# Mutating a minibinder against a bacterial serine acetyltransferase

The target is 50S ribosomal protein L7 serine acetyltransferase, a bacterial enzyme. Its binding site combines helices, strands and loops into a largely hydrophobic patch bordered by charged side chains.

Target sequence: MFGMKVNEQITLKILEVHDTEALFNLVNRSRNSLREWLPWVDATEQSSDTRAFIKRGLLQFADGNGFQCGIWYGGTLVGVIGLHEINHMHRKTSLGYYLDKQYEGHGIMTQAVEALIKYCFDEIDLNRIEISVAVNNEKSQAIPERLGFTREGMLRDNELLNGIYSSSYIYSLLKSEFNEG

Starting minibinder, 93 residues: MDEKAKELIELLKKAKAKNYSDIGNKYYETEEEIFEVFEEELGFSDEDIEELEEIMEEMENIDLFALQKDMEEAGLPKELFKLVVQLKILMQK

Folding the sequences together gives this model.
Amino acid sequence: MFGMKVNEQITLKILEVHDTEALFNLVNRSRNSLREWLPWVDATEQSSDTRAFIKRGLLQFADGNGFQCGIWYGGTLVGVIGLHEINHMHRKTSLGYYLDKQYEGHGIMTQAVEALIKYCFDEIDLNRIEISVAVNNEKSQAIPERLGFTREGMLRDNELLNGIYSSSYIYSLLKSEFNEG
Amino acid sequence: MDEKAKELIELLKKAKAKNYSDIGNKYYETEEEIFEVFEEELGFSDEDIEELEEIMEEMENIDLFALQKDMEEAGLPKELFKLVVQLKILMQK
Repeated sequence: MFGMKVNEQITLKILEVHDTEALFNLVNRSRNSLREWLPWVDATEQSSDTRAFIKRGLLQFADGNGFQCGIWYGGTLVGVIGLHEINHMHRKTSLGYYLDKQYEGHGIMTQAVEALIKYCFDEIDLNRIEISVAVNNEKSQAIPERLGFTREGMLRDNELLNGIYSSSYIYSLLKSEFNEG
Repeated sequence: MDEKAKELIELLKKAKAKNYSDIGNKYYETEEEIFEVFEEELGFSDEDIEELEEIMEEMENIDLFALQKDMEEAGLPKELFKLVVQLKILMQK
């Protein structure tokens, strides 16, 4: 399997239609933890819902407007990381991600995010990368904080999650900050 | 580079369109519609279409990051990459 190789154990690969069952099973086994922060999880009821998501991601990639990668750890699909959309005029994008709870604590998501950041700055020449994270999701906040993002502010009542509005912090990283190393 | 990706790139170099923008801005519902675009708008012969279909069937596991980069380095327009990705989606089960 070829893709964006992060290290000996971690590969990011564009999700394809043949990954549908693996991704649906990942969402199912992590449903209770994922639904806490991801409003779409309850609507993912059948593998056909996952297939539609993957097809939309492939069309997004074909348009040059972002993509959705599977995170493969030792040959197992353990998470998803992707670009929500790409603004080519202003050279910016935003990231989204989630991981199978069983694989937390191995540094997988931090390394995957860092590799995707490098791709964004070096391969497609973006200038600004954003991450939006629910204010109560401390685990997800740790990723941009660990990677040196700047917290720019808060979007009040940004998402409706299980009948309750959730605010989000906005983190950003600039290409000049990444290159300073 | 995958050998089938190289074969695809060489085949796609035959494409001749007056305006790739119209081709790249449409979403297609069937693989037959895309084959018609290659034939009618891009000048592919019946033999070229058969070759394209065979290549696409054998490229199920191709690295799309690598394909995109290789097509760009070969000077192919991004609209052809969009068409290839859509064809790949429609040919998958």

Every structure and every effect on binding described here is computed rather than measured.

In the starting model, the binder engages mainly through helices 5 and 6. Helix 5 sets Leu64, Phe65 and Gln68 around the target's Phe61, while helix 6 lays Phe81, Val85 and Ile89 along the target helix bearing Leu58, Leu59 and Ala62. The binder's Lys69, Lys82 and Lys88 form salt bridges with the target's Glu123, Asp63 and Glu16, respectively. Both chains have an Asp63, so take care to tell them apart. Each round tests one mutation against the baseline, meaning the best design so far.

Round 1. When it comes to tyrosine in place of Phe65, in binder helix 5, predicted binding gets far worse. The phenylalanine nestles among the target's Met4, Ile14, Phe61, Phe67, Cys69 and Tyr119. Tyrosine touches only Met1 and Tyr119 of the target, and the binder's Asp63 loses its hydrogen bond to the backbone of target Gly3. Burying a hydroxyl without a partner is costly, which may be why the ring no longer settles into this hydrophobic pocket. The starting design remains the baseline.

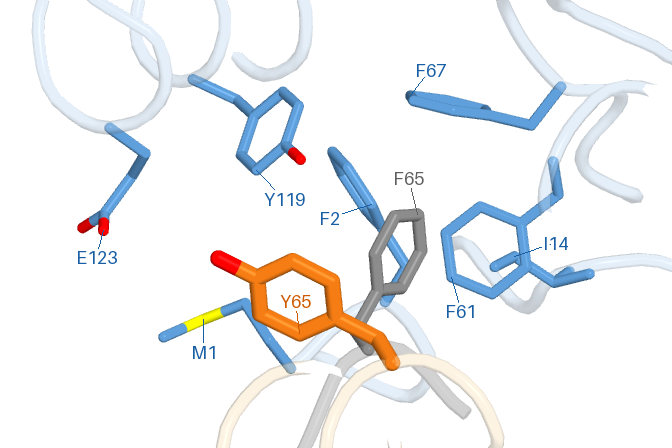
Tyrosine (orange) in place of binder Phe65 (gray), with target residues in blue, including Met1, Ile14, Phe61, Phe67 and Tyr119. These views use one predicted model apiece and draw its polar contacts as dashes; a bond that most other predictions lack is treated as absent in the text.

Round 2. Introducing glutamate in place of Lys93, the binder's C-terminal residue, increases predicted affinity. The lysine only grazes the target's Arg51, whereas glutamate forms a salt bridge with the target's Lys55. Reversing the charge probably helps because it puts an acid beside a basic stretch of the target. Elsewhere, the binder's Asp63 trades its hydrogen bond to target Gly3 for simple packing against it. Glu93 is carried forward in the new baseline.

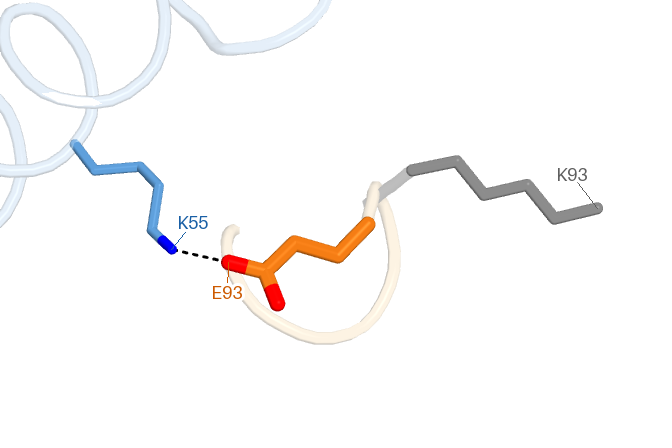
Glutamate in place of binder Lys93, with the target's Lys55.

Round 3. For valine in place of the binder's Asp63, in the loop before helix 5, the computed effect is strongly unfavorable. Aspartate rests against the target's Gly3, while valine meets Phe2 instead. A hydrophobic side chain beside an aromatic ring looks attractive, but aspartate often stabilizes the start of a helix, and a branched, nonpolar residue may fill that role poorly. The baseline keeps its aspartate.

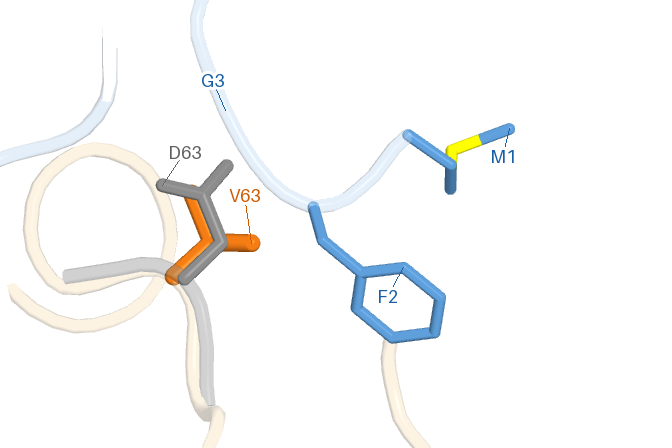
Valine in place of binder Asp63, with the target's Met1, Phe2 and Gly3.

Round 4. As a result of putting threonine in place of the binder's Asp63, predicted affinity is lost. The contact with target Gly3 disappears, and threonine finds no lasting partner on the target. It is polar, but it shares valine's branching near the backbone and lack of charge, so polarity alone seems insufficient in this loop. The mutation is dropped.

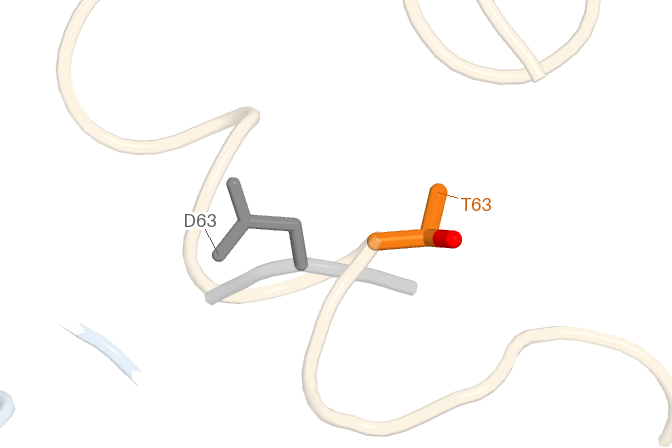
Threonine in place of binder Asp63, with the old binder laid onto the new pose and no target residue near enough to draw.

Round 5. Once it has valine in place of Phe65, the binder is expected to hold the target more loosely. Valine still touches the target's Ile14 and Phe61 but no longer reaches Met4, Phe67, Cys69 or Tyr119. Its neighbors let go too: binder Leu64 leaves target Ile14 and Glu16, and binder Asp63 leaves target Gly3. Valine is suitably hydrophobic but apparently too small to fill the pocket, and Phe65 stays.

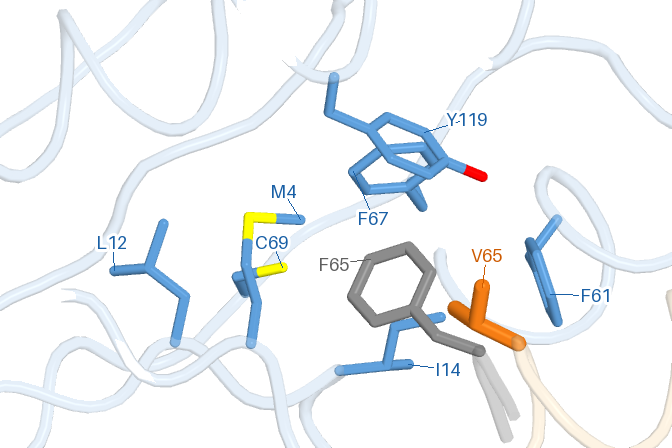
Valine in place of binder Phe65, with target residues including Met4, Ile14, Phe61, Phe67, Cys69 and Tyr119.

Round 6. The binding prediction for valine in place of Phe81, in binder helix 6, is a large loss. In the baseline, this ring lies against the target's Phe61. The variant cannot be placed on the target with any certainty, so its contacts are unknown. The ring may both cover Phe61 and brace the binder's own helices, though an uncertain pose cannot confirm this. The baseline is unchanged.

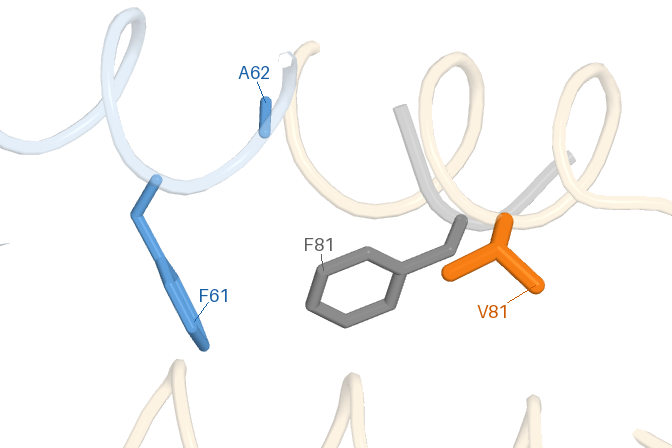
Valine in place of binder Phe81, with the variant laid onto the earlier design's pose beside the target's Phe61 and Ala62.

Round 7. Now, with glutamate in place of the binder's Asp63, modelled binding gets worse. Glutamate keeps the negative charge and the contact with target Gly3, and also reaches target Phe2, so the contacts do not explain the loss. Taken with valine and threonine, the result suggests that this loop prefers aspartate's particular combination of short reach and charge. Aspartate is retained.

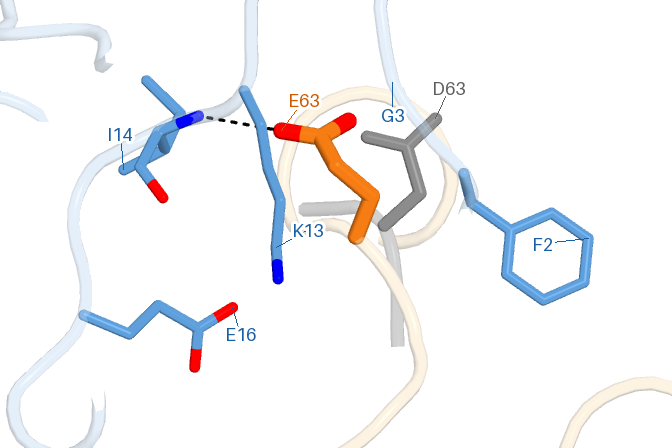
Glutamate in place of binder Asp63, with the target's Phe2, Gly3, Lys13, Ile14 and Glu16.

Round 8. Introducing leucine in place of Ile89, in binder helix 6, sharply decreases predicted affinity. Isoleucine fits against the target's Lys55, Leu58 and Leu59, and leucine gives up Leu58. The binder also loses the hydrogen bond from Gln92 to target Glu16, along with the packing of Asp63 against target Gly3 and of Leu64 against target Ile14. These isomers differ only in branching, so the likely cause is a mismatch of shape that shifts the wider interface. Ile89 stays.

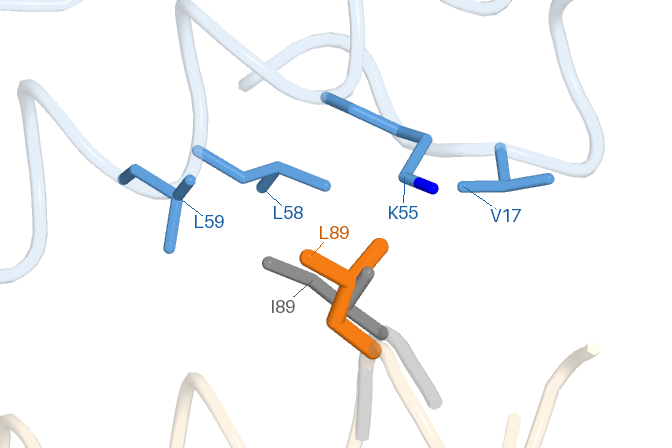
Leucine in place of binder Ile89, with the target's Val17, Lys55, Leu58 and Leu59.

Round 9. Isoleucine in place of the binder's Phe65 has an unfavorable computed effect on binding. It retains the target's Ile14, Phe61, Phe67 and Tyr119 but misses Met4 and Cys69, and binder Gln92 loses its hydrogen bond to target Glu16. Isoleucine reaches more of the pocket than valine does, yet it seems unable to stand in for a broad, flat ring. The mutation is set aside.

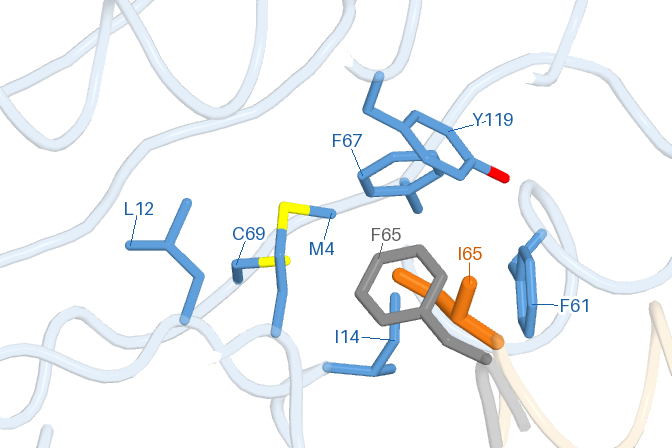
Isoleucine in place of binder Phe65, with target residues including Met4, Ile14, Phe61, Phe67, Cys69 and Tyr119.

Round 10. With arginine in place of Gln92, at the end of binder helix 6, predicted affinity falls. Glutamine hydrogen-bonds to the target's Glu16 and to the backbone of Val17, and also leans against Val17. Arginine keeps only that packing, and forms no salt bridge with Glu16 despite its opposite charge. The shorter amide, which can both donate and accept hydrogen bonds, probably matches the geometry better. The baseline keeps Gln92.

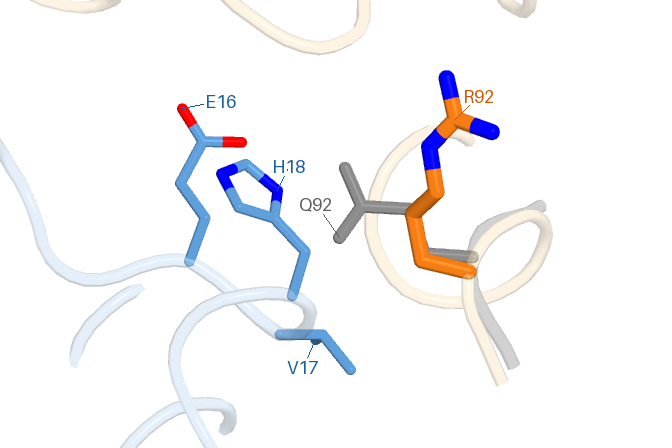
Arginine in place of binder Gln92, with the target's Glu16, Val17 and His18.

Round 11. Once it carries lysine in place of Glu36, in helix 3, the binder is predicted to bind about as before. Neither side chain makes a persistent contact with the target, which is presumably why the charge reversal matters so little. The binder's Asp63 regains its hydrogen bond to the backbone of target Gly3, with no clear benefit. The mutation is not carried forward.

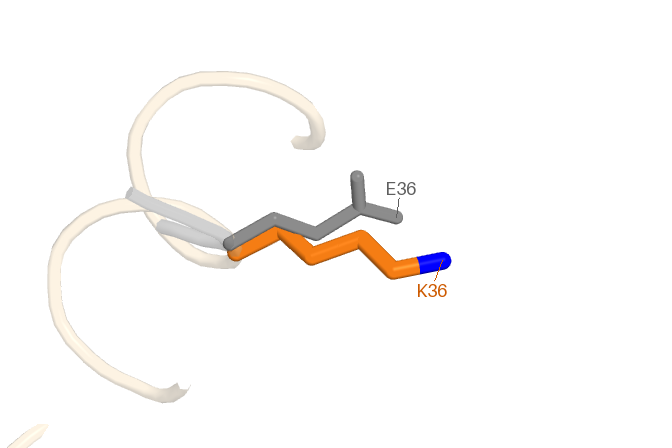
Lysine in place of binder Glu36, with no target residue near enough to draw.

Round 12. The prediction for tyrosine in place of the binder's Phe65, now tested alongside Glu93, is again a large loss of binding. Of the target's pocket residues, tyrosine keeps only Phe61 and Tyr119. Binder Asp63 and Leu64 part from target Gly3 and Ile14, respectively, and binder Gln92 loses its hydrogen bond to target Glu16. The details differ from round 1, but the shared outcome supports the idea that the pocket tolerates the hydroxyl poorly. Phe65 remains.

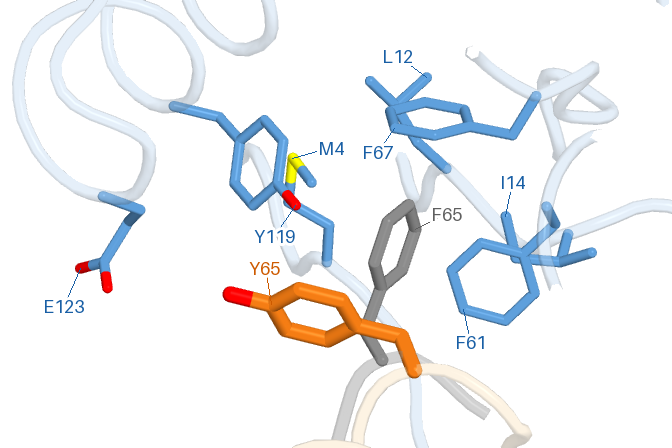
Tyrosine in place of binder Phe65, with target residues including Met4, Ile14, Phe61, Phe67 and Tyr119.

Round 13. When it comes to histidine in place of Leu90, in binder helix 6, predicted binding gets better. Neither residue stays in touch with the target, so direct contacts do not explain the gain. A new hydrogen bond does appear elsewhere, between the binder's Glu60 and the target's His18. The more polar histidine may subtly change how the binder's helices and loops settle. His90 joins Glu93 in the baseline.

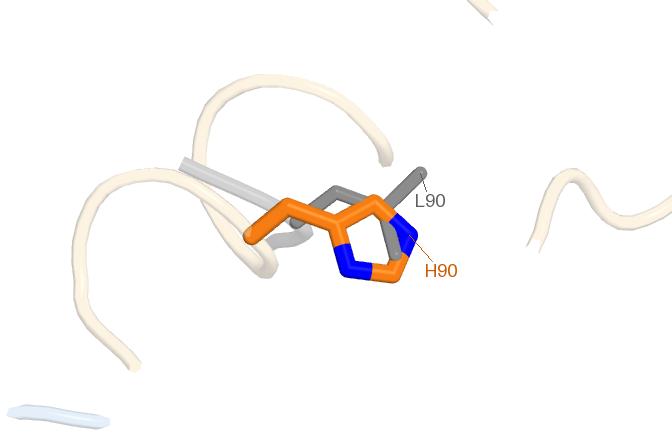
Histidine in place of binder Leu90, with no target residue near enough to draw.

Round 14. Introducing arginine in place of Glu60, in a binder loop, decreases predicted affinity. Glutamate lies against the target's His18 and hydrogen-bonds to it, whereas arginine merely brushes His18 and the nearby Glu16. A carboxylate can accept a hydrogen bond from the histidine ring, and the longer, positively charged arginine apparently offers no equivalent. Glu60 stays.

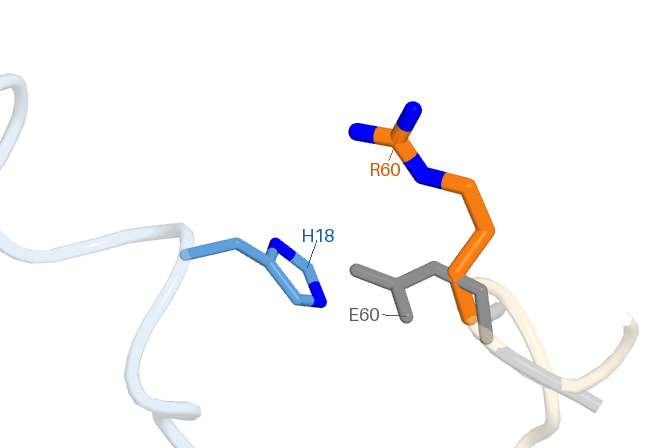
Arginine in place of binder Glu60, with the target's His18.

Round 15. For valine in place of Gln68, in binder helix 5, the computed effect is unfavorable. Both side chains touch the target's Phe61, but in the variant binder Glu60 loses its hydrogen bond to target His18, and binder Asp63 loses a contact that it makes with target Phe2 in the current baseline. Valine is shorter and less suited to a helix, so it may disturb helix 5 and the preceding loop. The mutation is dropped.

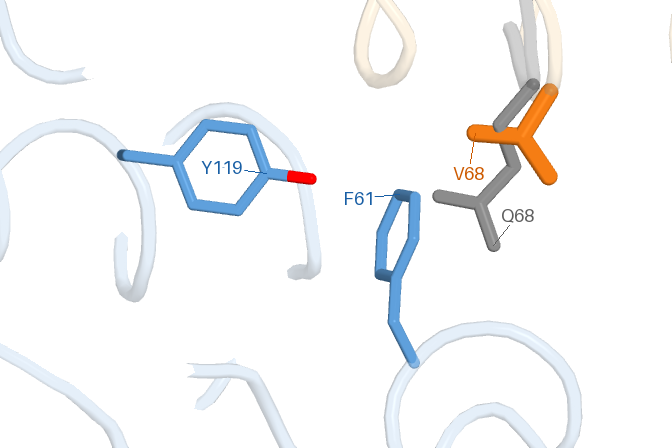
Valine in place of binder Gln68, with the target's Phe61 and Tyr119.

The best design overall is the one from round 13, with histidine in place of Leu90 and glutamate in place of Lys93. It is predicted to bind far better than the start, and its interface is modelled with confidence.

Final sequence: MDEKAKELIELLKKAKAKNYSDIGNKYYETEEEIFEVFEEELGFSDEDIEELEEIMEEMENIDLFALQKDMEEAGLPKELFKLVVQLKIHMQE

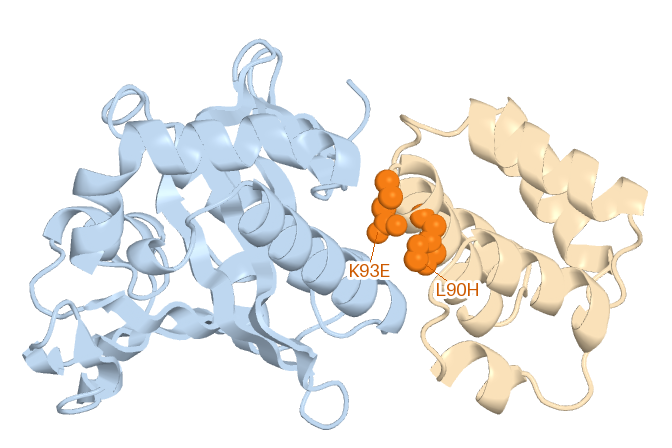
The whole final complex, with the target in pale blue, the binder in pale orange and the mutated side chains, His90 and Glu93, as orange spheres.

For this target, the predictions favor a closely fitted hydrophobic core. On the binder, that means phenylalanine at position 65 for the pocket lined by target Ile14, Phe61, Phe67 and Tyr119, phenylalanine at 81 against target Phe61, and isoleucine at 89 against target Leu58 and Leu59. The binder's Leu64 and Val85 complete this core, and its Lys69, Lys82 and Lys88 pair with target acids, although none of these is tested by mutation.

Around the core, the predictions favor a binder with glutamate at 93 facing target Lys55, glutamine at 92 for target Glu16 and the Val17 backbone, glutamate at 60 for target His18, aspartate at 63 beside the target's N-terminus, and glutamine at 68 against target Phe61. Histidine at 90 appears to help indirectly. The changes predicted to hurt, and so to avoid, are a hydroxyl or a smaller aliphatic side chain at 65, valine at 68 or 81, leucine at 89, arginine at 60 or 92, and valine, threonine or even glutamate at 63.